Substitutions in a minibinder against a YCII-related protein

An arginine on a β-strand, flanked by further arginines and a short run of hydrophobic residues, marked the site on this target, a YCII-related domain-containing protein from Actinomycetes. An acidic helical stretch lay nearby. All structures and binding outcomes described here were computational estimates, and none was measured in an experiment.

Target sequence: MRYLMMIAGLESALPSDEEVVADPAHGDWLREMRRRGVLVTAARLRGSEDATSVQVRDDAVLIADGPFAESKEQIAGFALLDCRDLDEAIEVAAAHPVARVGVIEVRPLWE

Starting binder, 75 residues: SPEDREAVRALVEKMEAALRRTGDPKEVFVRAADEFYMTDNPAVQRAAIDIMKRLLPKIEPQARETLERLIRRLE

The starting binder laid helices 2 and 4 across this site, with its D34 facing that strand arginine, target R44. Each design was made from, and compared with, the best one so far, called the template. Substitutions always refer to the binder.

1. K26E was predicted to be severely damaging. In helix 2, binder K26 had packed against target E18 and formed a salt bridge with it, whereas the variant could not be docked with confidence. Reversing the charge presumably turned an attraction into a repulsion at the acidic end of the site.

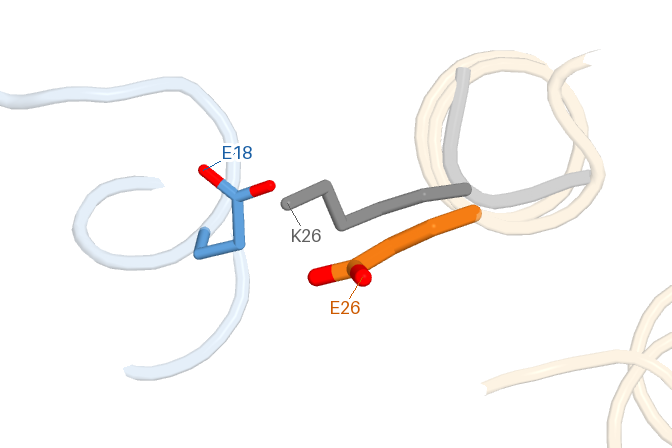
K26E beside target E18, with the old side chain in gray, the new one in orange and target residues in blue. Throughout, dashed lines are the polar contacts of just the one model drawn; some don't hold up in repeat predictions, and the text doesn't count them.

2. The pair D34Y/D40Y was also predicted to be very damaging. Binder D34 in helix 2 had formed a salt bridge with target R44, and D40 in the following loop another with target R34. With tyrosines there, no reliable binding mode emerged. Both sites lost a charge and gained a bulky ring, so the harm could not be apportioned.

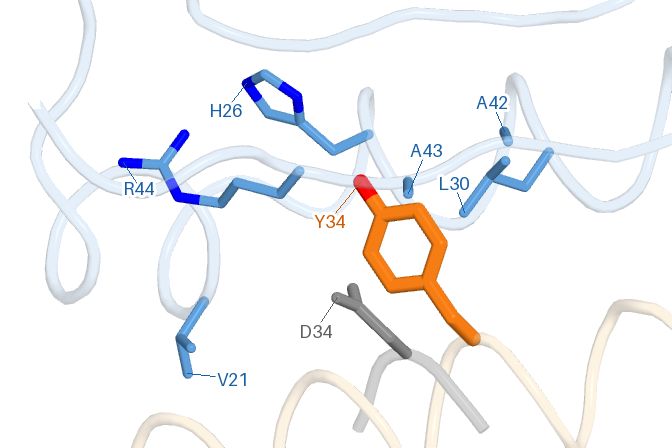
D34Y among target residues including V21, L30 and R44.

3. For E27Q, in helix 2, the prediction was damaging. The glutamate had paired with target R46, but the glutamine found no stable partner, and binder V30 and A33 lost their packing on target D17 and V21, respectively. Keeping the bulk of a glutamate without its charge seemed a poor exchange.

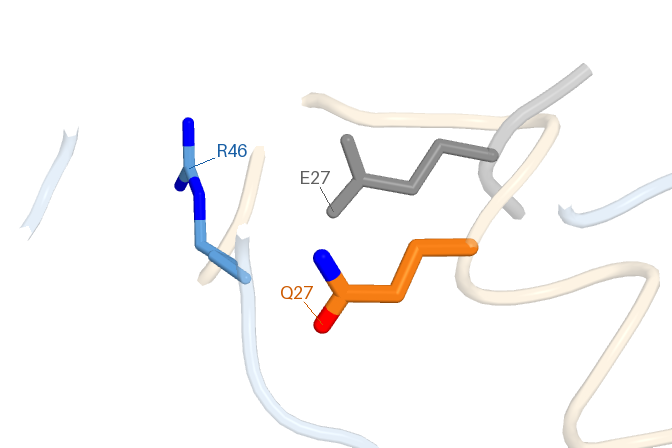
E27Q beside target R46.

4. R31Q/Q45H was predicted to be advantageous and became the template. Binder R31 in helix 2 had sat close to target R46, two positive charges together, while the neutral glutamine made no persistent contact. Position 45, in helix 3, had no steady contact before or after. Relief of repulsion was the likeliest explanation, although neither substitution was tried alone.

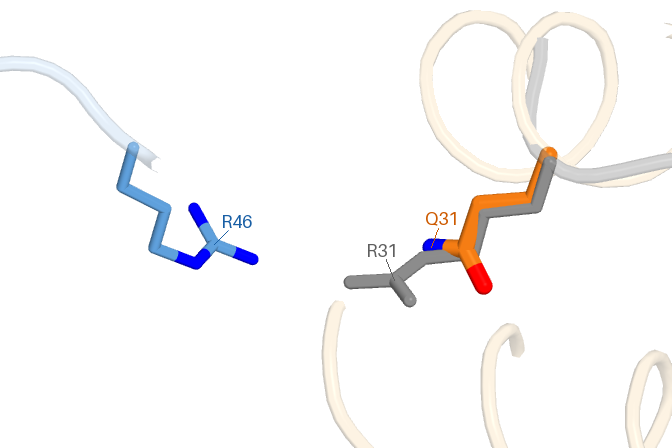
R31Q beside target R46.

5. A63S/R73K, both in helix 4, was predicted to be strongly damaging. Binder S63 gained a hydrogen bond to target E18, where alanine had made no steady contact. However, R73 had hydrogen-bonded to the backbone of target A22 and packed on P24, and the lysine only grazed P24 and D28. Binder Y37 also shifted from target H26 toward R31. Losing the arginine's contacts may have mattered in this pose, but the serine could not be excluded.

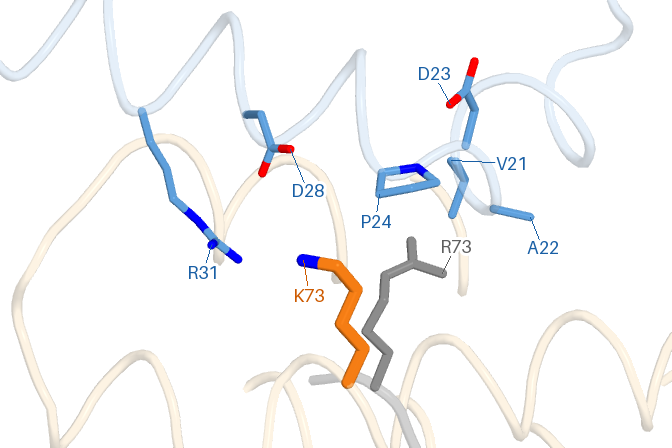
R73K with target residues including A22, P24 and D28.

6. Y37L/M38G, at the end of helix 2, was predicted to be severely damaging. Binder Y37 had packed on target H26, G27 and L30 and hydrogen-bonded to the backbone of V21, while M38 had rested on target L39. The variant gave no trustworthy complex. Together the substitutions removed much nonpolar surface, and glycine may also have loosened the helix.

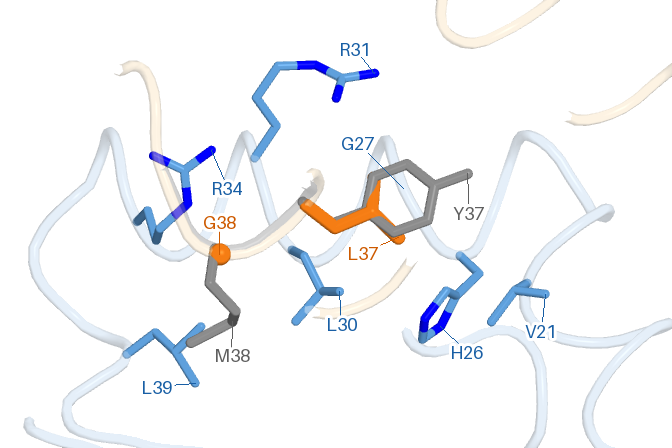
Y37L/M38G laid onto the template's pose, with target residues including V21, H26, L30 and L39.

7. With Y37M/L70I, the predicted effect was again very damaging. Binder M37 touched target V21 and G27 and kept its main-chain hydrogen bond to target R34, but lost the tyrosine's packing on H26 and L30 and its bond to V21. In helix 4, I70 reached only target A22, where leucine had also covered V21. Binder M38 moved from target L39 to A42. Both new side chains seemed to fit less completely, and either could have been responsible.

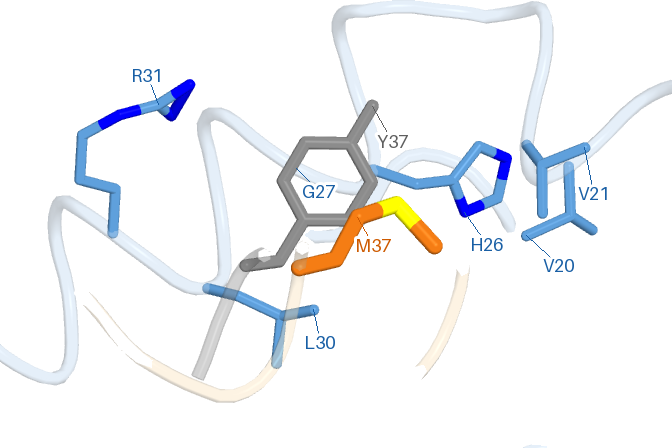
Y37M with target residues including V21, H26, G27 and L30.

8. E27D/L70I was predicted to be highly damaging, and its placement on the target was uncertain. Aspartate kept the charge that had paired with target R46, but on a shorter arm. Isoleucine put a β-branch where binder L70 had packed on target V21 and A22. Its presence in two poor designs cast suspicion on L70I without isolating it.

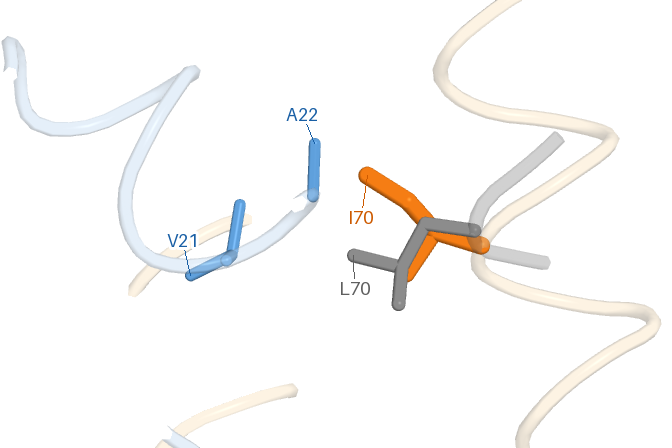
L70I beside target V21 and A22.

9. The single loop substitution D40S was predicted to be severely damaging. The salt bridge from binder D40 to target R34 was no longer possible, and no dependable pose was found. Serine is small and polar, so crowding was an unlikely cause. Together with design 2, this suggested a need for the carboxylate itself.

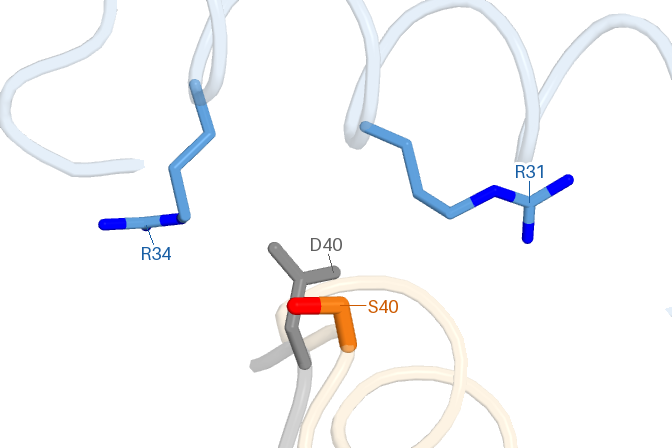
D40S near target R31 and R34.

10. R21Y/L67F was predicted to be advantageous, and it replaced the template. In helix 1, binder Y21 packed on target R46, where the arginine had made no lasting contact. In helix 4, F67 covered both target E18 and V21, where leucine had reached only E18. Binder F29 took over from V30 against target V21 and Y37 gained packing on target R31, while K26 lost its hold on E18 and D24 came near the like-charged target D17. The two rings plausibly buried more surface, though their separate contributions were unknown.

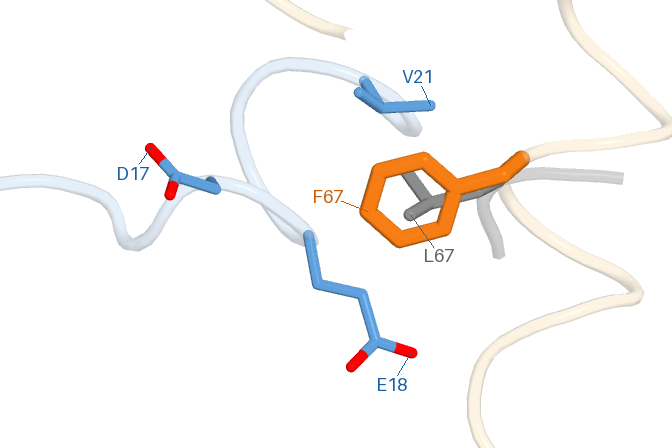
L67F with target D17, E18 and V21.

11. Y37F/L74Y came out as damaging in the prediction. Binder F37 kept the tyrosine's packing on target G27, L30 and R31, along with the main-chain bond to R34. Position 74, in helix 4, only skimmed the target with either side chain. Binder E27 came closer to target D17, a possible repulsion, but the contacts offered no clear explanation.

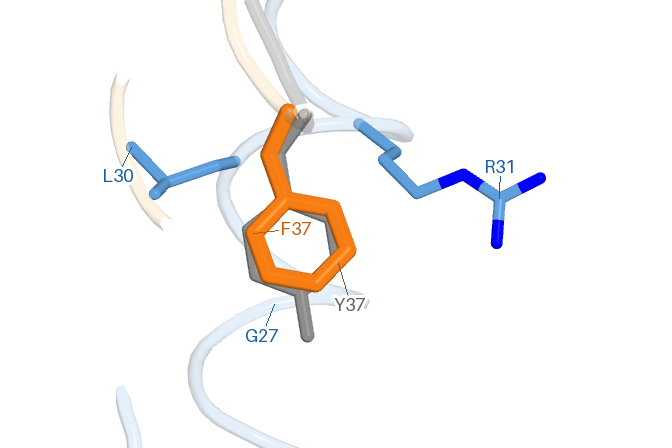
Y37F against target G27, L30 and R31.

12. M38Q/R73L was likewise predicted to be damaging. Binder Q38 hydrogen-bonded to the backbone of target A42, giving up the methionine's packing on L39 and its main-chain bond to target R34. Binder R73, which in this template paired with target D28 while lying near R31, became a leucine with no stable contact. The salt bridge from binder D34 to target R44 also disappeared. One new hydrogen bond apparently did not make up for these losses.

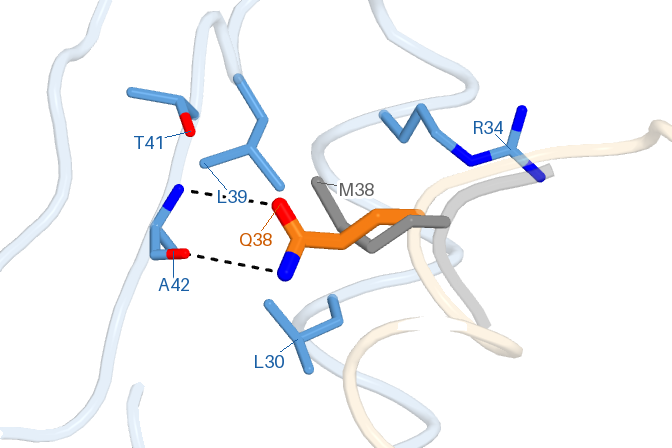
M38Q with target residues including R34, L39 and A42.

13. On its own, Y37P was predicted to be strongly damaging. Proline still touched target G27, L30 and R31 and kept the main-chain bond to R34, so the contact partners did not account for the result. It offers far less surface than tyrosine and lacks the amide hydrogen used within a helix, so thinner packing or strain in helix 2 was a reasonable inference.

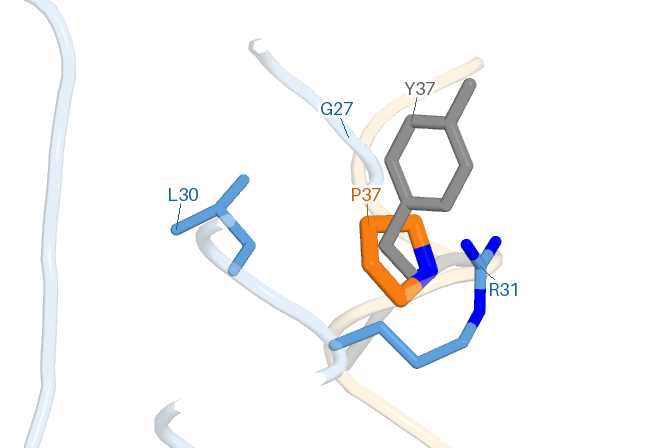
Y37P against target G27, L30 and R31.

14. D34E/F67I was predicted to be severely damaging and yielded no convincing pose. The extra methylene may have misplaced the binder carboxylate that had met target R44, while isoleucine removed the ring spanning target E18 and V21. Keeping charge at one position and hydrophobicity at the other was not enough, though which mattered more remained open.

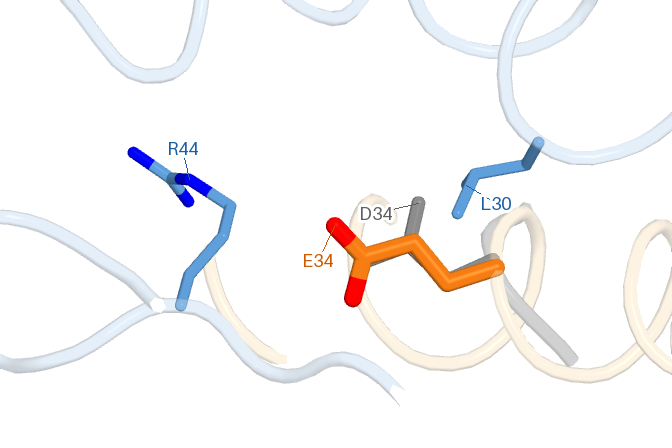
D34E beside target L30 and R44.

15. T22V, in helix 1, was predicted to be tolerated, with essentially no change. Valine packed on target R46, which threonine had only brushed, and binder T39 gained a main-chain hydrogen bond to target R34. These additions brought no evident benefit, and the template kept its threonine.

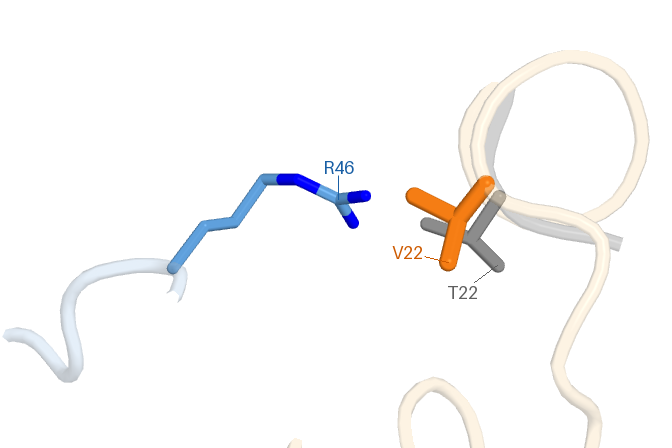
T22V beside target R46.

16. The prediction for V30S/F67L was very damaging. Binder V30 in helix 2 had packed on target D17 and R44, and serine hydrogen-bonded to both instead. Leucine at 67 lost target E18 and scarcely reached V21, although binder K26 recovered its salt bridge with E18. Exposed polar bonds compete with water and probably repaid little of the lost packing, but the two substitutions were not separated.

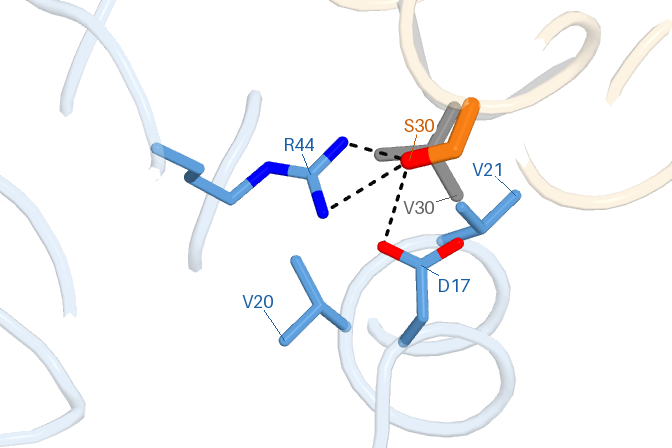
V30S with target D17, V20, V21 and R44.

17. E27G was predicted to be advantageous and was carried forward. The salt bridge to target R46 went, but the binder's glycine made a main-chain hydrogen bond to target D17. Binder K26 regained its salt bridge with target E18 and D34 packed on target L30, while T66 left E18 and E60 approached its like charge. Removing the side chain probably let helix 2 settle against D17. Glutamine, tried on an earlier template, had given up the same charge without freeing that space.

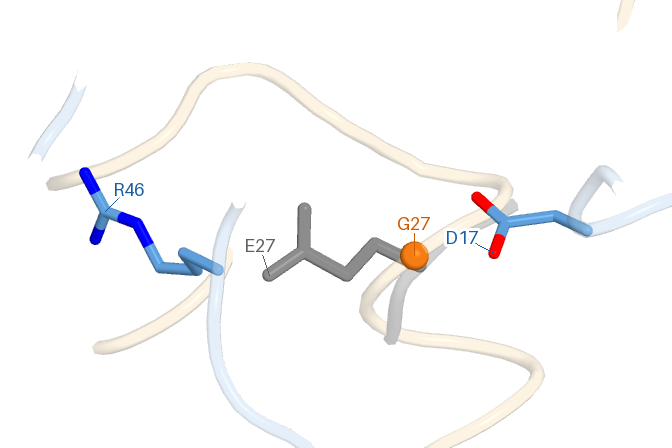
E27G with target D17 and R46.

18. A63K/R73K was predicted to be tolerated, leaving the template as it was. Binder K63 kept the alanine's packing on target E18 and added a salt bridge, perhaps of little value with K26 already paired there. Position 73 only grazed target P24 as either arginine or lysine. Unlike in design 5, the arginine had little to lose in this pose.

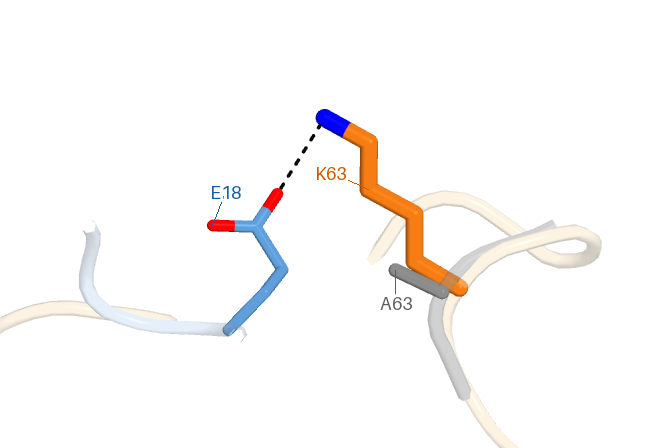
A63K beside target E18.

The best binder overall was design 17, which carried R21Y/E27G/R31Q/Q45H/L67F. Its interface was modelled with confidence, and it was predicted to be a large improvement on the start.

Final sequence: SPEDREAVRALVEKMEAALRYTGDPKGVFVQAADEFYMTDNPAVHRAAIDIMKRLLPKIEPQARETFERLIRRLE

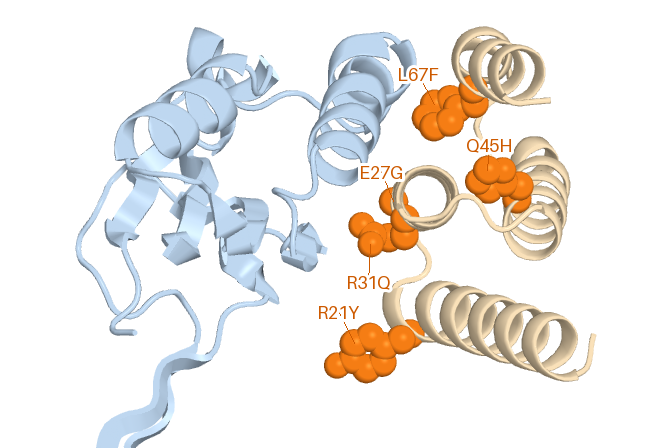
The final complex, with the target in pale blue, the binder in pale orange and the side chains that differ from the start as orange spheres.

The predictions favored a binder that matched the target's charges on either side of a well-packed center. That meant aspartate at binder 40 for target R34, aspartate at 34 for target R44, and lysine at 26 for target E18. In between, they favored tyrosine at binder 37 over target G27, L30 and R31, methionine at 38 on L39, valine at 30 against D17 and R44, and the nonpolar F29, F67 and L70 around target V21. Near target R46, the preferred arrangement had tyrosine at binder 21 and a neutral residue at 31, with glycine at 27 letting the main chain reach target D17. The evidence was most direct at binder 26, 27, 37 and 40, where single substitutions had an effect, and the rest relied on paired changes or modelled contacts.

The predictions argued against like charges facing target E18 or R46, proline at binder 37, and smaller or more polar replacements for the central packing residues. Even substitutions that kept the same chemistry deserved caution, and an added hydrogen bond or salt bridge did not by itself improve predicted binding.